The binder covers a mostly helical surface of the flagellar secretion chaperone FliS from Gammaproteobacteria, where nonpolar side chains lie among polar and charged ones and adjoining loops extend the site. It is a 72-residue minibinder that meets this surface mainly through its first and third helices and its C-terminal loop.

Target sequence: MNIQGAVQSYSKVANESGVMNATPYRIIQMLMAGALDRISAAKGLIKRGDIIGKGKQVSDAISIINGLRRSLDHKIGGEIAANLDALYDYMVRQLMHASVHNDIDILDEVGRLLNTIKNGWDNIPDPAAGKTGVASQSVGISA

Starting binder sequence: MSEELRRYLEEMAPRNFAVFERRIEEAPSDEARRFYESGLAQFRAAAEAGDLERALEVVVAHLLPVAYPGAR

Folding the sequences together gives this model.
């Protein structure tokens, strides 16, 4: 698992104690939000003609998404990890294409897709909320 | 949604069905089994309605912690 690499890709929040000590659940949640913010900013920069700034935002979003890919556990996750990795790869390829062509519609598509993933992630209970010595998280989410 | 993305998500659907079924079969408790059964029912309904975004949300909410086990 490569959560550490994903944290380094999202360096903006490294100085906040909560993020530095955040649970893996919170770290993944913040990376998804950070990538969404970068995509949104890139769309605005295209509209204002700031192509260099847009390139930076898209590059950062790609780095974050690749960090999410490297954090996947293919041994335990099996085919769901493979399916999600393929979806992240699709997003990276589309972001590269959108950046070369300044294509806001493609940025919108990737943003909606990532937001759908983040919405699903946000609905999973944070395991740290139940950390009072009760059994550690296991296969059952309802536990 | 672009035609490329739609096709991609439709091709993933049989794989996600299989993952849900395996989780139900291998569930360590009745609670876990009911959780994945509920997820499968929701996923099937969304897929049959052509609601690919809802289908993805269901997959993420029920299966994604398996892919990020350190985050569970």
């Amino acid at each position: 698992m490569n959560i550490q690499g994903a944290v380094q890709s999202y360096s903006k929040v490294a100085n906040e104690s909560g993020v530095m000590n955040a649970t893996p659940y919170r770290i993944i949640q913040m990376l998804m939000a950070g990538a969404l913010d970068r995509i949104s900013a890139a769309k605005g920069l295209i509209k204002r003609g700031d192509i260099i700034g847009k390139g930076k935002q898209v590059s950062d979003a790609i780095s974050i998404i690749n960090g999410l890919r490297r954090s996947l556990d293919h041994k335990i996750g099996g085919e769901i990890a493979a399916n999600l990795d393929a979806l992240y790869d699709y997003m990276v390829r589309q972001l590269m294409h959108a950046s070369v062509h300044n294509d806001i519609d493609i940025l919108d598509e990737v943003g909606r897709l990532l937001n759908t993933i983040k919405n699903g992630w946000d609905n999973i209970p944070d395991p740290a909320a139940g950390k009072t010595g009760v059994a550690s998280q296991s296969v059952g989410i309802s536990a | 949604m672009s035609e490329e993305l739609r096709r991609y998500l439709e091709e993933m659907a049989p794989r996600n069905f299989a993952v849900f079924e395996r989780r139900i079969e291998e569930a360590p408790s009745d609670e876990a089994r009911r959780f994945y059964e509920s997820g499968l029912a929701q996923f099937r309904a969304a897929a049959e309605a052509g609601d690919l975004e809802r289908a993805l949300e269901v997959v993420v909410a029920h299966l994604l912690p398996v892919a990020y086990p350190g985050a569970r």

Every structure here is computed, and every effect on binding is judged from a modelled interface rather than measured. Each variant is built on and compared with the incumbent, the best design so far.

What does V66M, late in the binder's third helix, do to predicted binding? It leaves it about the same, and the starting design remains the incumbent. Valine rests against target I76 and I80, whereas methionine makes a backbone-to-backbone hydrogen bond with target G77. Binder M12 also reaches target L87, so gains and losses may cancel.

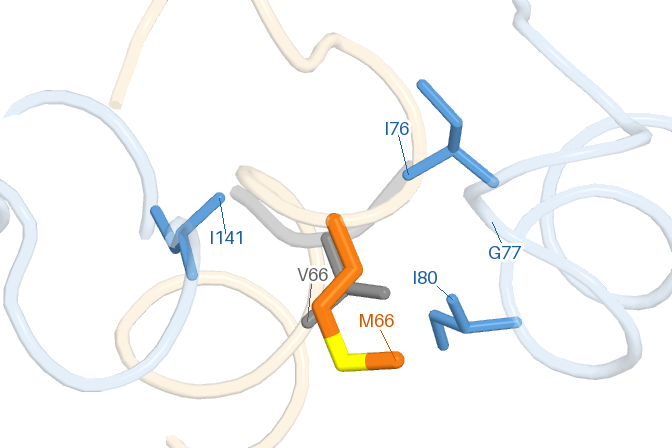
V66M near target I76, G77 and I80, with the old side chain gray, the new one orange and target residues blue. Here and below, any dashes link polar atoms that lie close in one sampled model; the text counts only contacts that most of the models share.

How does the binder fare with S2H near its N-terminus and Y36I in helix 2? This variant ranks lower. Serine hydrogen-bonds to target E109, while histidine only leans on it, and binder R15 loses its hydrogen bond to target N83. Position 36 has no lasting target contact either way. The lost bonds are a plausible cause, but neither mutation is isolated.

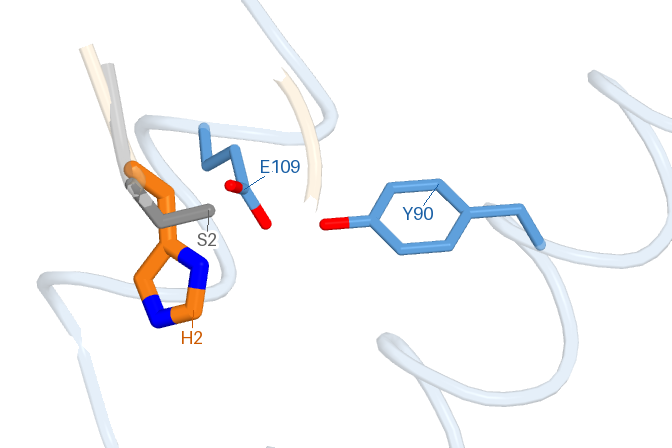
S2H beside target Y90 and E109.

What about S2K on its own? Predicted affinity falls. Despite its opposite charge, lysine hardly reaches target E109, and the serine's hydrogen bonds disappear, as does the bond from binder Y8 to the backbone of target A86. Hydrogen-bond geometry seems to matter more here than charge.

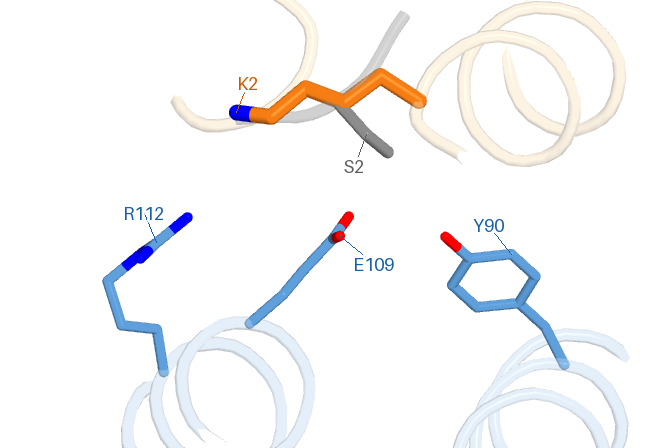
S2K with target Y90, E109 and R112.

Does R72Q, at the binder's last residue, change the ranking? Not appreciably, and it is not kept. Arginine only grazes target P127 and glutamine finds no steady partner, suggesting that this position contributes little.

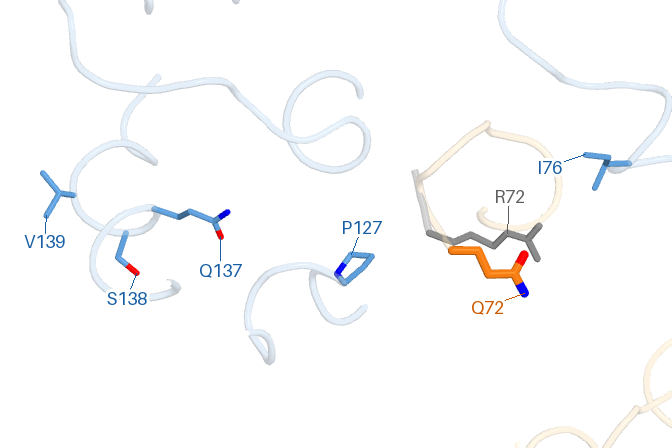
R72Q near target I76, P127 and V139.

What follows from L5Q in helix 1? It is predicted to weaken binding greatly. Leucine nestles against target Y90, E109 and L113, and with glutamine the binder cannot be placed reliably. A polar amide is probably a poor match for the aromatic ring and hydrocarbon surface here.

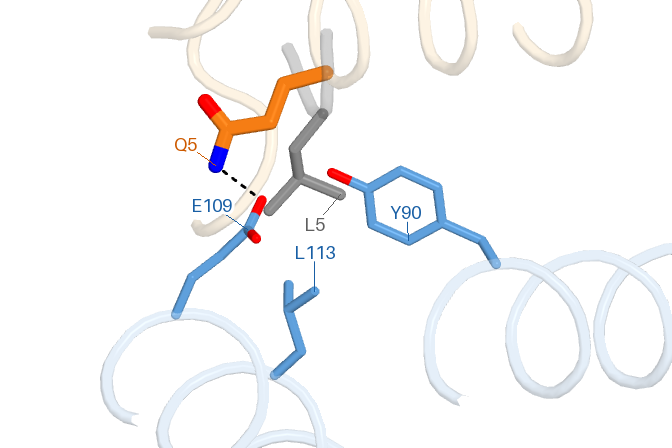
L5Q among target Y90, E109 and L113.

Where does a variant with E57F in helix 3 and P69R in the C-terminal loop rank? Below the incumbent. Position 57 leaves target T116 for N119, G120 and N123. Arginine forms a salt bridge with target D73 but gives up proline's contact with target I76. The new contacts apparently fail to repay the old, though the cost cannot be assigned to either mutation.

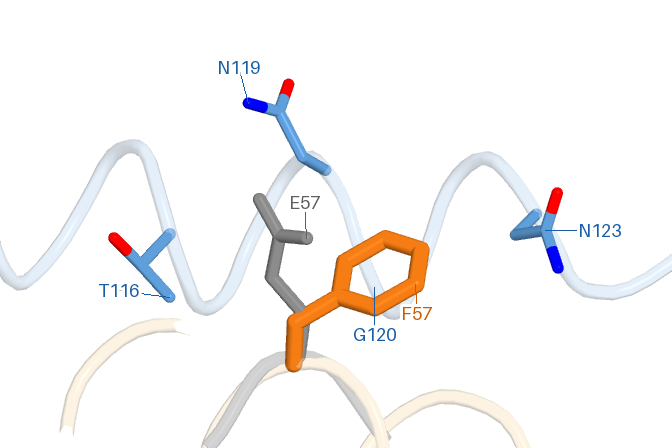
E57F with target T116, N119, G120 and N123.

What is the effect of L64G in helix 3? Predicted affinity rises sharply, and this variant becomes the incumbent. Leucine presses on target L84 and W121, while glycine just brushes W121. Helix 1 adjusts too: binder S2 gains a hydrogen bond to target Y90, binder L9 meets target L87, and binder Y8 leaves target A86 and L87 to hydrogen-bond with R93. The leucine may be too bulky, with its removal letting the whole binder settle better.

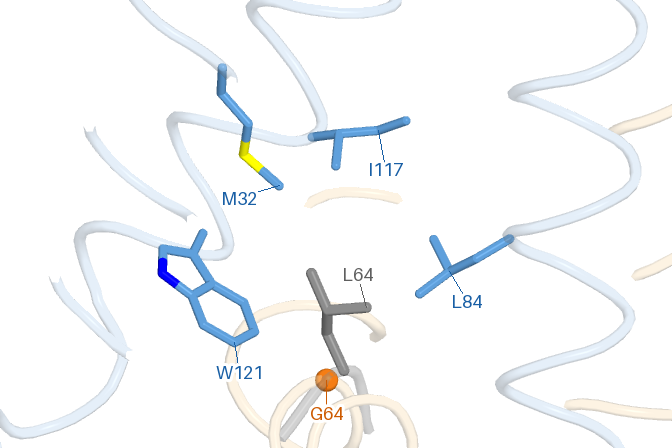
L64G near target M32, L84, I117 and W121.

With G64 carried forward, how does the binder respond to E57D? It ranks lower. Glutamate lies against target T116 and N119, but the shorter aspartate touches only N119. Since the charge is unchanged, reach is the likely issue, and the earlier phenylalanine also loses target T116.

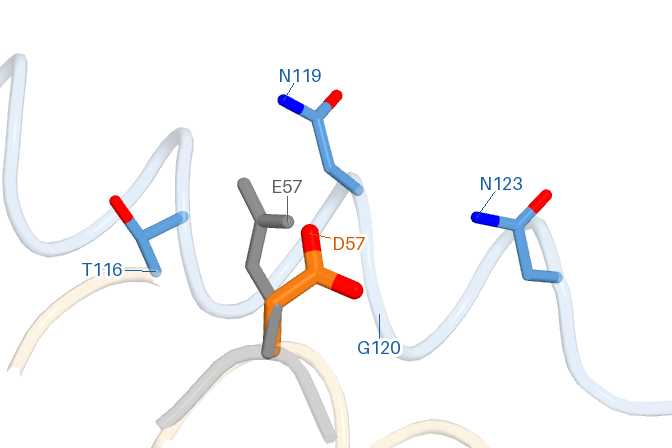
E57D beside target T116, N119, G120 and N123.

What happens when R22K in helix 1 is paired with L56G in helix 3? Predicted binding weakens severely, and no dependable bound arrangement emerges. In the incumbent, binder R22 forms a salt bridge with target E79, and binder L56 covers target L87, T116 and I117. Lysine keeps the charge while glycine removes the nonpolar side chain, making L56G the likelier cause, though it is not tested alone.

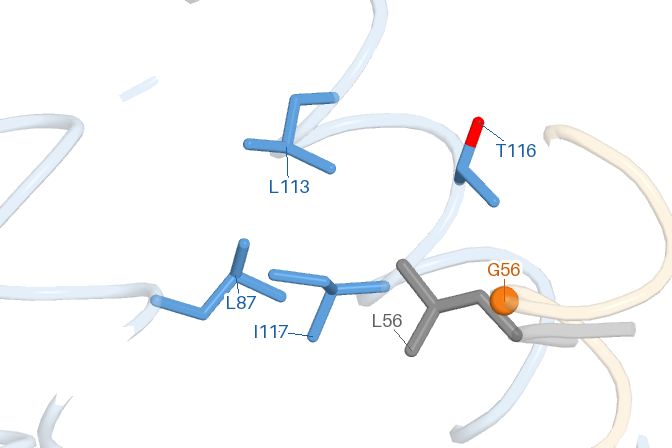
L56G with target L87, L113, T116 and I117.

How does Y68L, in the C-terminal loop, compare? Predicted affinity drops. The tyrosine fits among target I28, S71, L72 and W121, hydrogen-bonding to target Y88 and the backbone of target L68. Leucine holds no steady contact, and the binder shifts. The site appears to favor a broad ring with a polar tip.

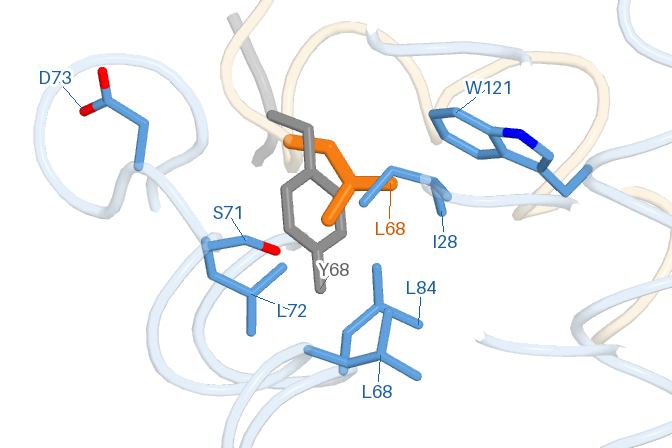
Binder Y68L among target I28, L68, S71, L72 and W121.

What comes of V60I in helix 3? The ranking is essentially unchanged, so valine stays. Isoleucine keeps the contacts with target I117, G120 and W121 and adds L84, while binder V19 loses touch with target E79. There seems to be room for another carbon, without a net reward.

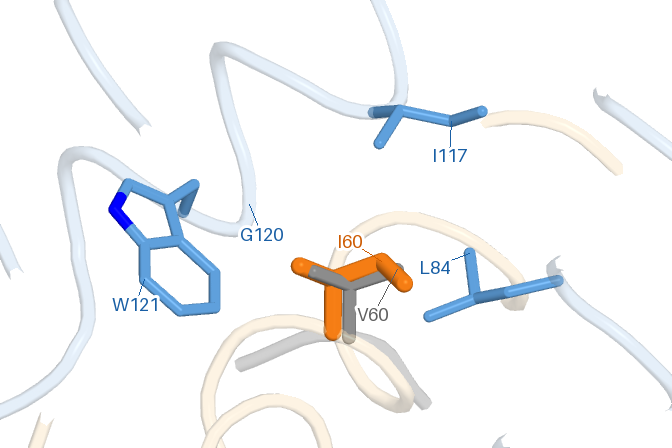
V60I with target L84, I117, G120 and W121.

Does E4M in helix 1 alter predicted affinity? It stays about level, and the mutation is set aside. Methionine lies against target Y90 as glutamate does, but cannot form the salt bridge with target R93. That bridge may add little, as is common for charge pairs exposed to water.

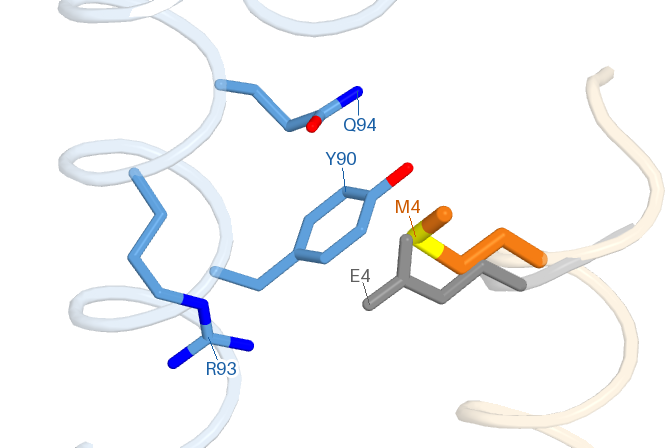
E4M near target Y90, R93 and Q94.

What does V66N do in helix 3? It ranks far lower. In this incumbent, valine touches target G77. Asparagine makes a backbone hydrogen bond to that residue, and binder P69 loses contact with target I76. Methionine makes the same bond without penalty, so the contacts do not explain so large a fall, though a polar side chain may be unwelcome.

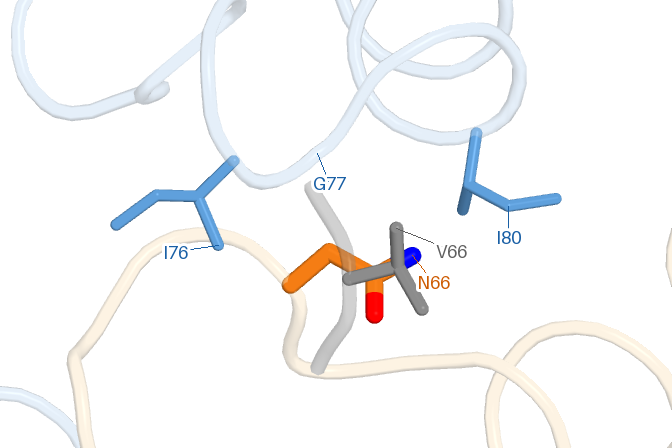
V66N beside target I76, G77 and I80.

How does the neighboring mutation A67W turn out? It is predicted to weaken binding. Tryptophan retains alanine's backbone bond to target D73 and its contacts with I80 and A81, while also reaching target L84 and hydrogen-bonding to the I80 backbone. These gains leave the result unexplained, although the large ring may strain the fit.

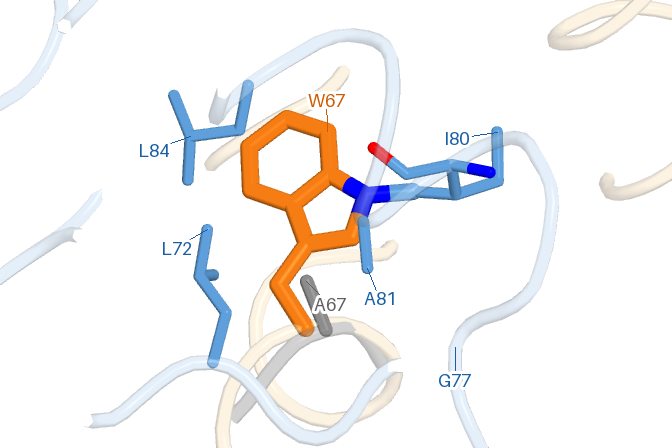
A67W with target L72, G77, I80, A81 and L84.

What do L5I and V19K, both in helix 1, do together? They lower predicted affinity. Isoleucine keeps target Y90 and L113 but exchanges E109 for L87, and binder Y8 moves from target Y90 and R93 toward N83, A86 and L87. Lysine, like valine, lies on target E79 and I80, forming no salt bridge. Either the altered branching at position 5 or a charge beside target I80 could be responsible.

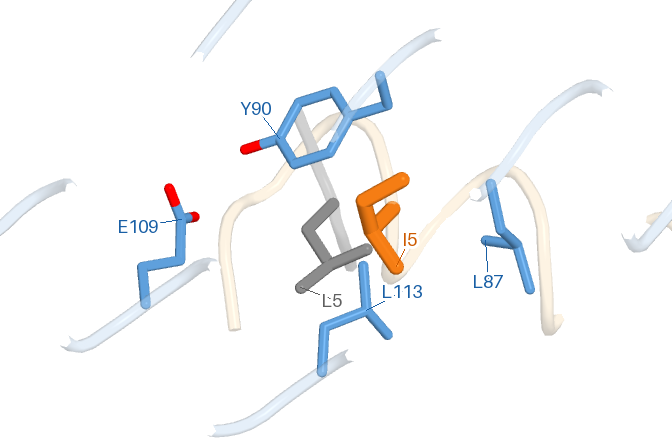
L5I among target L87, Y90, E109 and L113.

Where does S2H rank when combined with Y8Q in helix 1? About even with the incumbent, which stays. Here histidine preserves the hydrogen bonding to target E109, though not to Y90, consistent with E109 being the important partner. Glutamine makes only glancing contact where tyrosine rests on target Y90 and bonds to R93, so those interactions appear dispensable in this pairing.

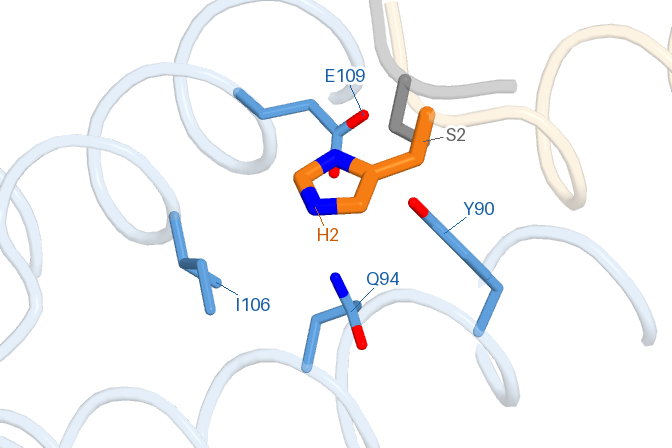
S2H near target Y90, Q94, I106 and E109.

What results from M12Q in helix 1 with V66L in helix 3? The pair is predicted to strengthen binding, and both mutations join the incumbent. Glutamine keeps methionine's contacts with target N83 and L87 and adds a hydrogen bond to the N83 backbone. Leucine remains nonpolar and replaces valine's contact on target G77 with a backbone hydrogen bond. The bond to N83 is a plausible contributor, but neither mutation can be credited alone.

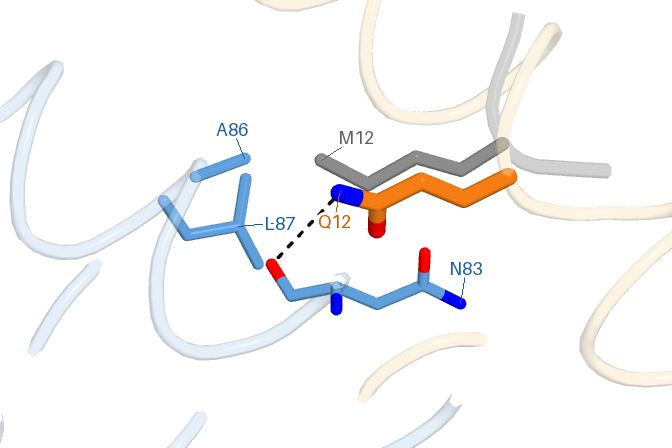
M12Q with target N83, A86 and L87.

How do E53H and L66H, both in helix 3, affect the design? It ranks lower. Position 53 trades its salt bridge with target R112 for simple contact and a hydrogen bond to target T116. The binder shifts, and its H66 leaves target G77 for I28, L68, L72, Y88 and W121, the site that binder Y68 fills in the incumbent. Binder Q12 also loses its bond to target N83. This rearrangement may be the cost, with each mutation's share unknown.

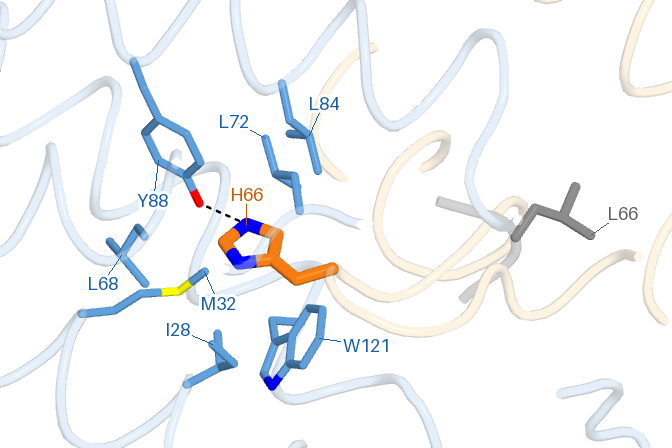
L66H near target I28, L68, L72, Y88 and W121, with the old binder laid onto the new pose.

What happens with V60H and A67R in helix 3? Predicted affinity falls steeply, and the binder's placement becomes uncertain. In the incumbent, valine sits against target I117, G120 and W121, and alanine against target I80 and A81. Larger, polar side chains probably suit these close nonpolar contacts poorly, but their effects cannot be separated.

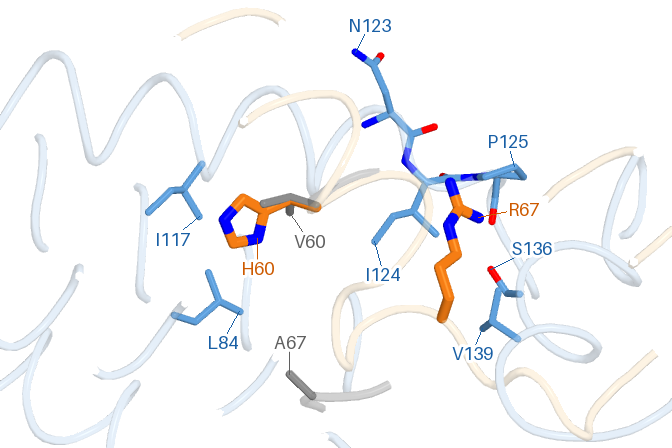
A67R and V60H near target L84, I117, N123 and I124, with the variant laid onto the earlier design's pose.

The best design overall carries M12Q, L64G and V66L. It ranks far above the start, and its interface is predicted with confidence.

Final binder sequence: MSEELRRYLEEQAPRNFAVFERRIEEAPSDEARRFYESGLAQFRAAAEAGDLERALEVVVAHLGPLAYPGAR

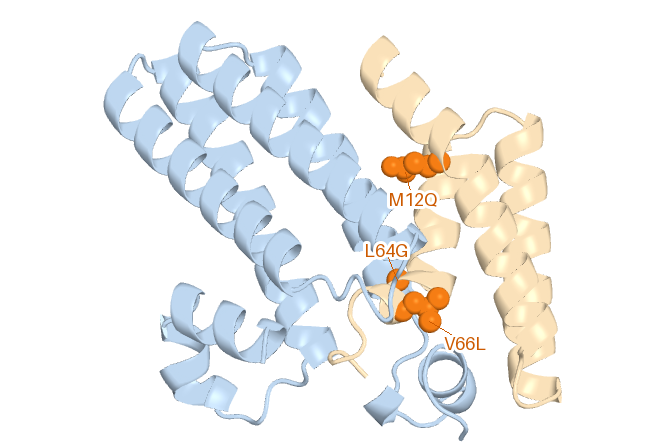
The final complex, with the target pale blue, the binder pale orange and side chains that differ from the start as orange spheres.

Against FliS, the predictions favor a nonpolar core of moderate size: leucine at binder position 5 against target Y90 and L113, probably leucine at 56 against target L87 and I117, and valine or isoleucine at 60 beside target W121. Glycine in place of leucine at binder position 64 gives the clearest gain, and alanine is preferred to tryptophan at 67. Binder Y68 supplies both a ring to lie against target I28, L72 and W121 and a hydroxyl for hydrogen bonding.

Around that core, the predictions favor a residue at binder position 2 that hydrogen-bonds to target E109, glutamate at 57 reaching target T116, and glutamine at 12 bonding to target N83, in combination with leucine at 66. Binder positions 4 and 72 appear more forgiving. The changes to avoid are polar side chains at 5 and 66 and, on the less certain evidence of paired mutations, removing the side chain at 56 or placing bulky polar groups at 60 and 67.